# Tuning a minibinder against a methyltransferase DNA binding domain

The target was an Acidobacteriota protein containing a methylated-DNA-[protein]-cysteine S-methyltransferase DNA binding domain. The sequence used may represent just one domain of it.

Target sequence: MQMRERIVAAIRKVPRGYVSTYGAIARAAGYPGAARQVVRTLHITAGLPWQRIVGAGGEIKLRGESAFEQRFRLESEGVTFRGRRVNMRVHEFKFATARKQPRSKNSAKTKRKLKRKANLESPAEGNPQQSQKPEARS

The starting minibinder, 73 residues long: MSRRRRRILRRLLRSFKRQARRQREYLEENFPDPNSPEAREIRRRLRRLREDFVEYYREEFRKYGFDFDEALQ

Modelled complex:
Amino acid sequence: MQMRERIVAAIRKVPRGYVSTYGAIARAAGYPGAARQVVRTLHITAGLPWQRIVGAGGEIKLRGESAFEQRFRLESEGVTFRGRRVNMRVHEFKFATARKQPRSKNSAKTKRKLKRKANLESPAEGNPQQSQKPEARS
Amino acid sequence: MSRRRRRILRRLLRSFKRQARRQREYLEENFPDPNSPEAREIRRRLRRLREDFVEYYREEFRKYGFDFDEALQ
């Protein structure tokens, strides 16, 4: 399984109401230190729950209208904030084990999810991470 | 108004309307029953964020000499 596919799988494990960090996703995918690749993956891959990936300490790294969209989506999912940061004590998703081959299998439910996502699949428009580089934090 | 300024105005309006639509659609997806206690609570919590969102665009319009409220009439 290629690096991007492992990163995608790790991102998709973050459930509604929870968040993870770019670094934690990289570690869970088996590539500690590869936070830049997580950012790149979010940029080029449509249909990911991009709003659930935040900076260290729960920081919203996006700027402008994209920052508002991320926060809006997270709050709609029940995620709470302390000031500008996600309340990580409550909402940070904890990966059970960082493995080379996560056992997240494709399933028949992917077909049902794919039908609903067809109306949401607009990579450049629906995913601010794809249109905005993480500024300066690299 | 110049052609360049008119183009900027159209882009700002389109951007605002697109973001407002995305917010509305996301709430509907997450809260199909708008009268549920959860939906009412989330709308209450989002009030301040919505005010900040509108103010962000009011400032963006102002940077180019546009009145946001007038432009949306």

The site centred on a target helix where aromatic F68 and F72 sat among E65, E69, R71, E75 and S76, with R16 and Q51 nearby. Two binder helices lay against it.

All structures and binding effects here were computed rather than measured. Each round tested one substitution in the baseline, the best design so far, and only improvements were carried forward.

## Round 1: I42H

With I42H, predicted binding was greatly diminished. In the binder's second helix, I42 had only grazed target E75 and S76. Histidine hydrogen-bonded to the S76 backbone, but binder Y26 lost its hydrogen bond to target Q51 and its packing against E77, possibly outweighing that gain.

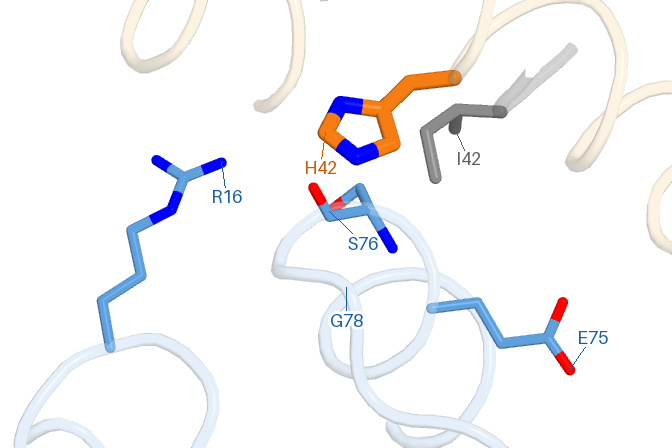
I42H near target R16, E75, S76 and G78, with the old side chain gray, the new one orange and target residues blue. Here and below, any dashes link polar atoms that lie close in one sampled model; some don't hold up in repeat predictions, and the text doesn't count them.

## Round 2: L12Q

The change to L12Q left the modelled hold much looser. L12, in the first helix, had no consistent target contact, yet the variant could not be placed reliably. Contacts do not explain this, though leucine may have supported the binder's own fold.

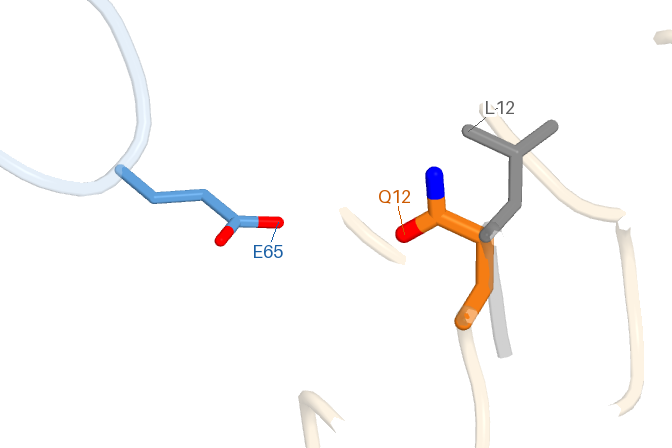
L12Q, shown with target E65.

## Round 3: L46Y

L46Y was flagged as probably far looser than the baseline. The second-helix leucine had rested against target F72 and E75, whereas tyrosine yielded no dependable binding arrangement. Its larger ring may not have fitted there.

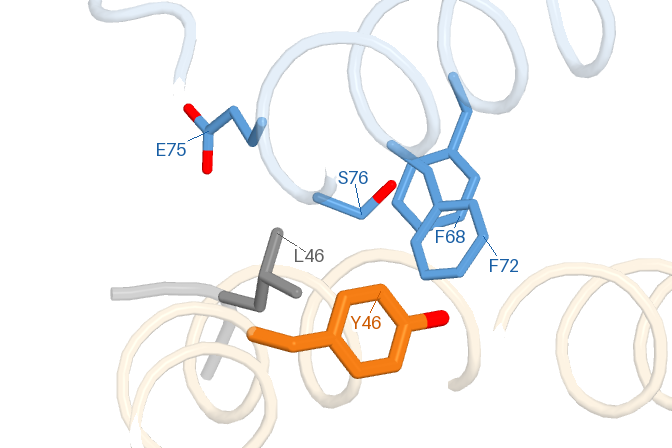
L46Y near target F68, F72, E75 and S76.

## Round 4: L49F

In this binder, L49F sharply reduced predicted binding. Leucine in the second helix had nestled against target F68, R71 and F72. Phenylalanine instead touched target Q129, with the binder in a different pose, suggesting that the original site accommodated the ring poorly.

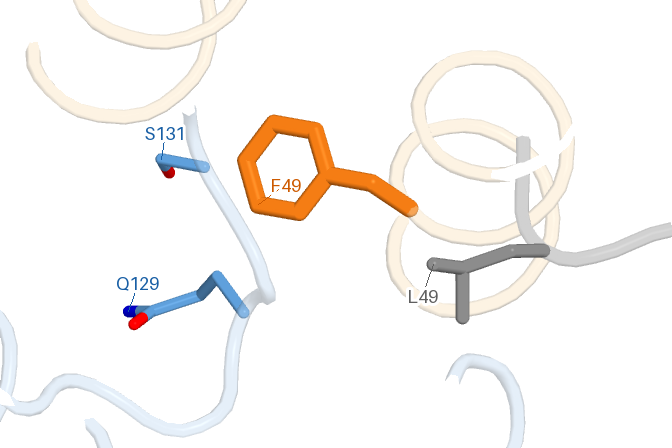
L49F near target Q129 and S131, with the old binder overlaid on the new pose.

## Round 5: S15E

In the presence of S15E, computed binding was diminished. The first-helix serine had just brushed target E65, and glutamate pressed a like charge against it. Repulsion may explain why the binder shifted, losing contacts that included its Y26 hydrogen bond to target Q51.

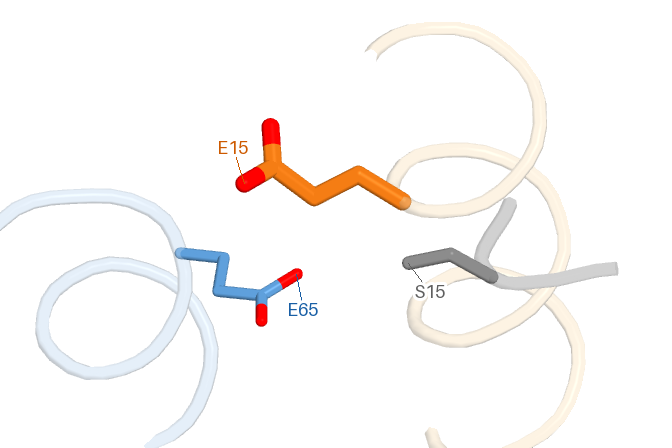
S15E beside target E65.

## Round 6: L27I

The effect of L27I was a much looser predicted hold. Both side chains touched target F72 from the first helix, but neighbouring binder Y26 lost its bond to target Q51 and its packing against S76 and E77. Side-chain shape apparently mattered beyond hydrophobicity alone.

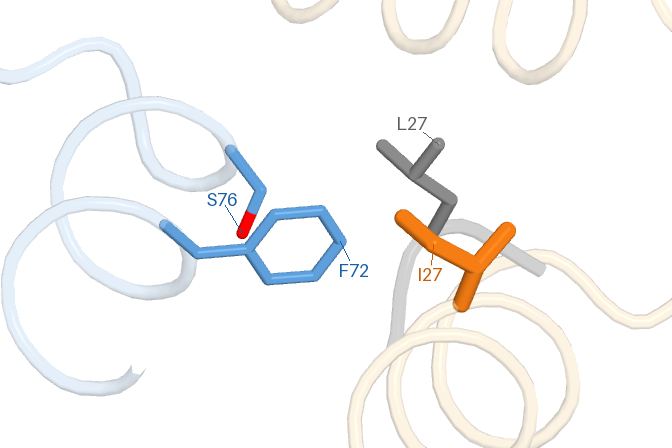
L27I near target F72 and S76.

## Round 7: Q23M

Q23M came out tighter than the baseline in the predictions. Glutamine in the first helix had leaned on target F72; methionine kept that contact and also reached E69. Binder R22 gained packing against target E69, and binder I42 against target S76. A flexible, nonpolar chain plausibly suited this aromatic surface better than an amide. Q23M joined the baseline.

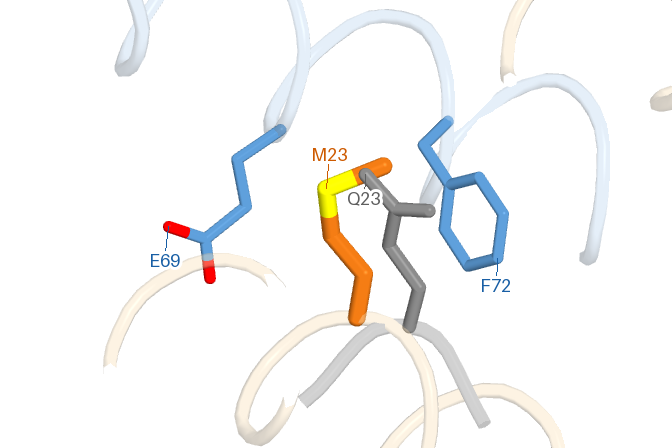
Q23M beside target E69 and F72.

## Round 8: L49Y

In the updated binder, L49Y strongly reduced modelled binding. Tyrosine retained leucine's contacts with target F68 and F72 but lost R71, and binder Y26 lost its bond to target Q51. As with phenylalanine, a ring seemed the wrong shape here.

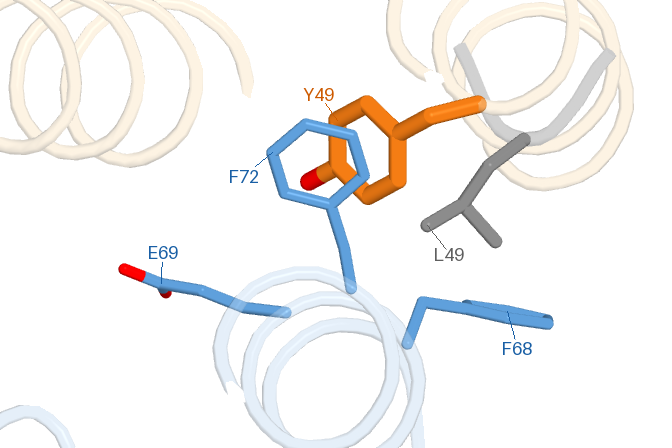
L49Y near target F68, E69 and F72, with the old binder overlaid on the new pose.

## Round 9: L27P

With L27P, predicted binding was diminished. Proline still touched target F72, but binder M23 lost target E69 and binder L49 lost target F68. Like isoleucine, it may have unsettled the surrounding packing. The contacts do not explain why proline, usually disruptive in helices, cost less.

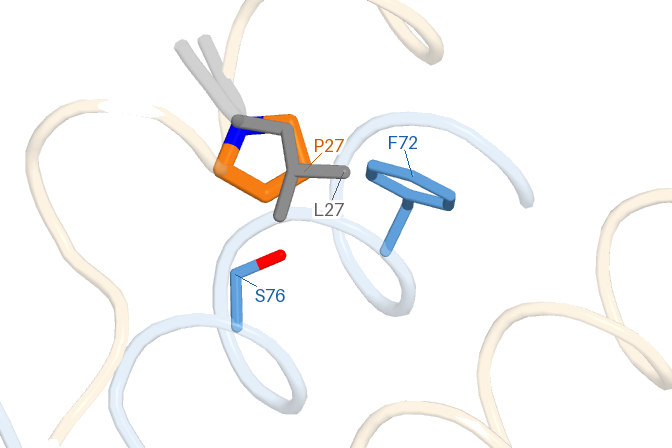
L27P near target F72 and S76.

## Round 10: I42R

The change to I42R made the computed hold far looser. Arginine traded isoleucine's packing against target S76 for a hydrogen bond to the E75 backbone. The binder shifted, and its R22 and M23 stopped packing against target E69. As with histidine, a new polar bond seemed poor compensation for a disturbed fit.

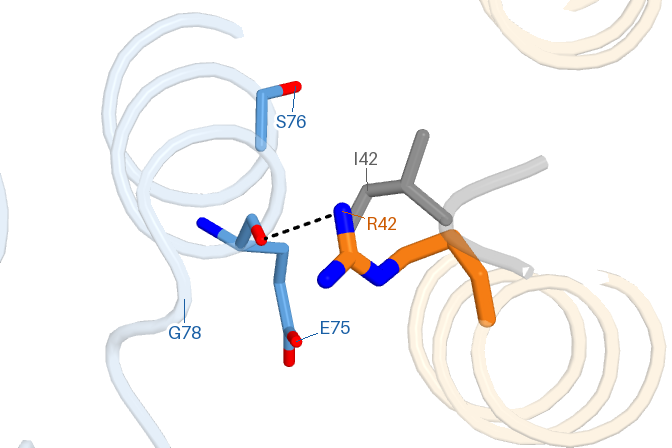
I42R near target E75, S76 and G78.

## Round 11: M23Y

M23Y was predicted to bind far more loosely than the baseline. Methionine had spanned target E69 and F72, while the tyrosine variant had no convincing placement. A bulky, rigid ring probably could not follow the flexible chain's path.

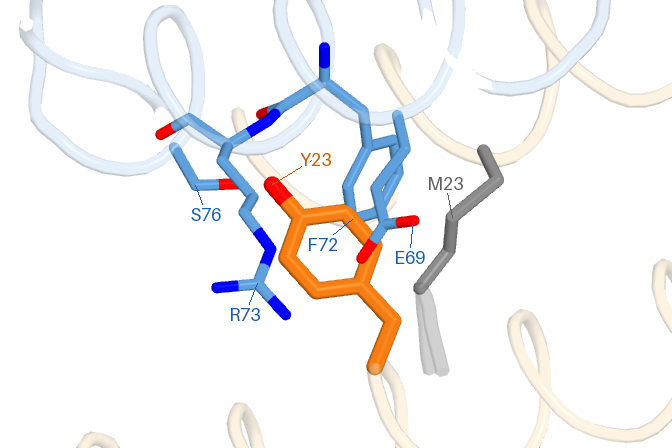
M23Y overlaid on the earlier design's pose, near target E69, F72, R73 and S76.

## Round 12: R50K

In this binder, R50K left predicted binding about the same. Both residues touched target F72 from the second helix, consistent with their similarly long, positively charged chains. Some contacts changed around target R16 and S76, and the baseline kept arginine.

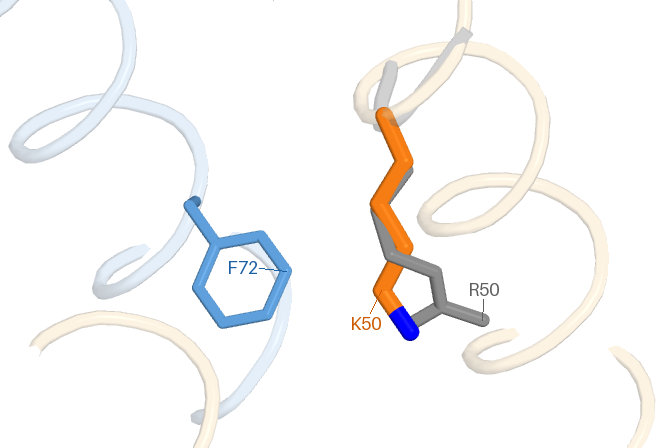
R50K beside target F72.

## Round 13: E55A

In the presence of E55A, modelled binding appeared essentially unaffected. Neither residue made lasting target contact from this second-helix position, which probably explains the tolerance. The substitution was not kept.

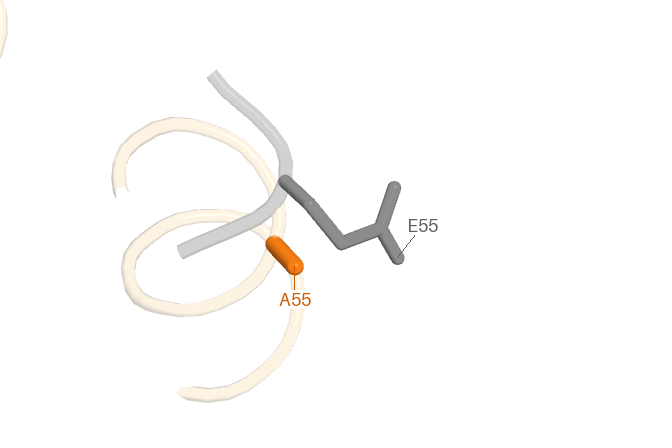
E55A, with no target residue close enough to draw.

## Round 14: Q19A

The effect of Q19A was a tighter predicted hold. The first-helix glutamine had touched target E65 and E69, hydrogen-bonding to the latter. Alanine made no persistent contact, and binder Y56 also lost a hydrogen bond to target E65.

These losses do not explain the gain. Alanine may have stabilised the helix, or avoided the cost of stripping water from an amide. Q19A joined Q23M in the baseline.

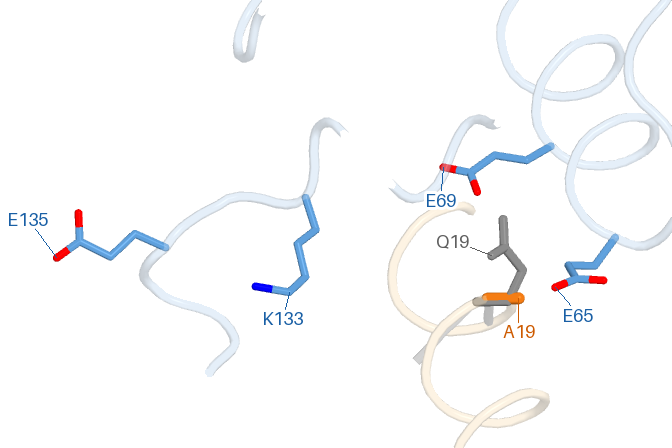
Q19A near target E65, E69, K133 and E135.

## Round 15: L49E

L49E registered as looser than the baseline in the predictions. Glutamate formed a salt bridge with target R71, but approached negatively charged E75 and gave up leucine's contacts with F68 and F72. The ion pair apparently could not replace that nonpolar packing.

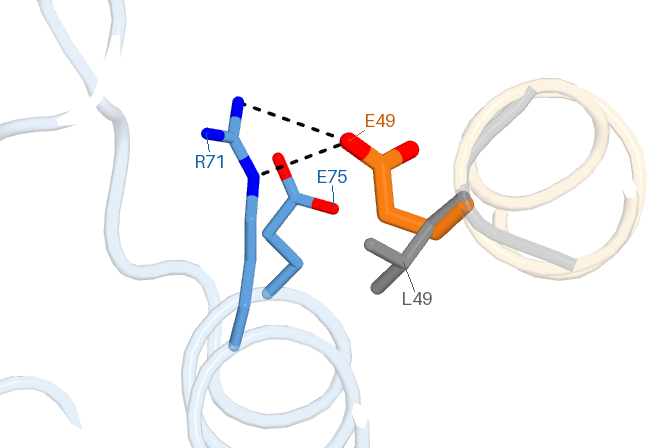
L49E near target R71 and E75, with the old binder overlaid on the new pose.

## Round 16: F53W

In this binder, F53W reduced computed binding. Both rings lay against target F68 from the second helix, so the contacts offer no clear explanation. The larger tryptophan may simply have fitted less well.

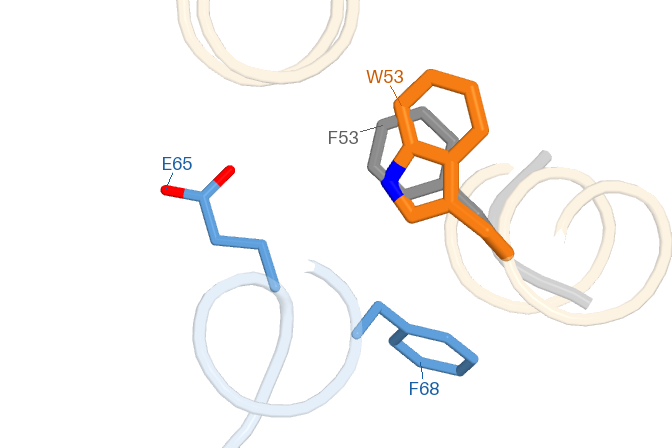
F53W near target E65 and F68.

## Round 17: R22Y

With R22Y, predicted binding fell steeply. The first-helix arginine had rested against target E69, although it also lay near positively charged target R137. Tyrosine gave no reliable pose, perhaps because a flexible, positive side chain mattered beside the acidic E69.

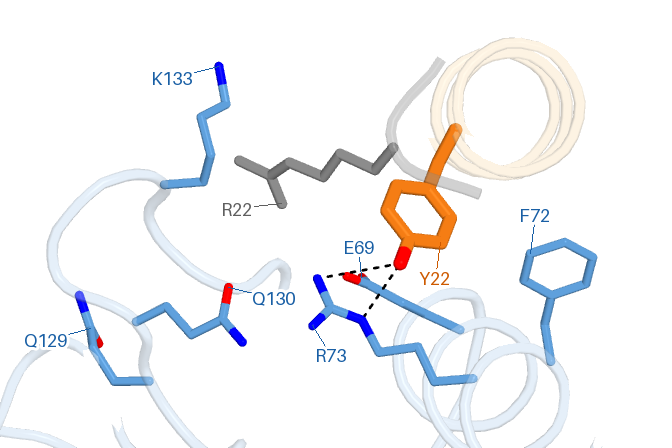
R22Y near target E69, F72, R73, Q129, Q130 and K133.

## The design with Q19A and Q23M

The best design carried Q19A and Q23M, and was predicted to bind far better than the starting minibinder.

Final sequence: MSRRRRRILRRLLRSFKRAARRMREYLEENFPDPNSPEAREIRRRLRRLREDFVEYYREEFRKYGFDFDEALQ

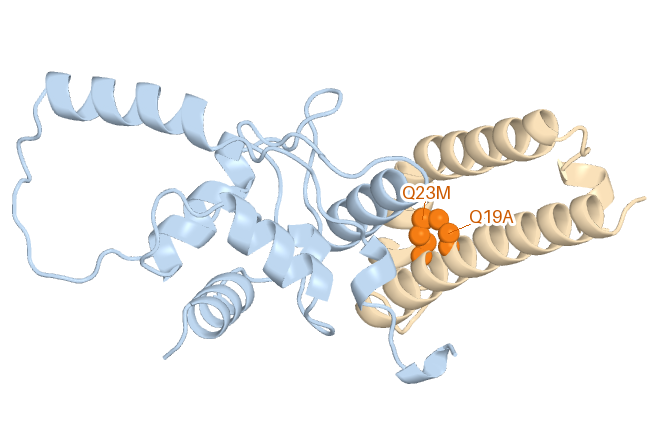
The final complex, with the target pale blue, the binder pale orange and the side chains changed by Q19A and Q23M as orange spheres.

## What this target wants from a binder

The predictions favored closely fitted nonpolar packing around target F68 and F72. Binder M23, L27, L46 and L49 surrounded F72, while binder L49, F53 and Y56 covered F68. Flexible methionine did best at binder position 23, leucine beat every replacement tried at 27, 46 and 49, and phenylalanine beat tryptophan at 53.

Around that core, binder Y26 hydrogen-bonded to target Q51 and E77, and binder N30 to target R16. Several weaker-predicted variants lost the Q51 bond, although Y26 itself was never substituted. The predictions also favored arginine at binder position 22, small alanine at 19, isoleucine at 42 and, away from the interface, leucine at 12. Lysine at 50 and alanine at 55 were tolerated.

They argued against larger aromatic rings in the packed core, new negative charges beside target E65 or E75, and trading a snug nonpolar fit for an extra hydrogen bond or salt bridge.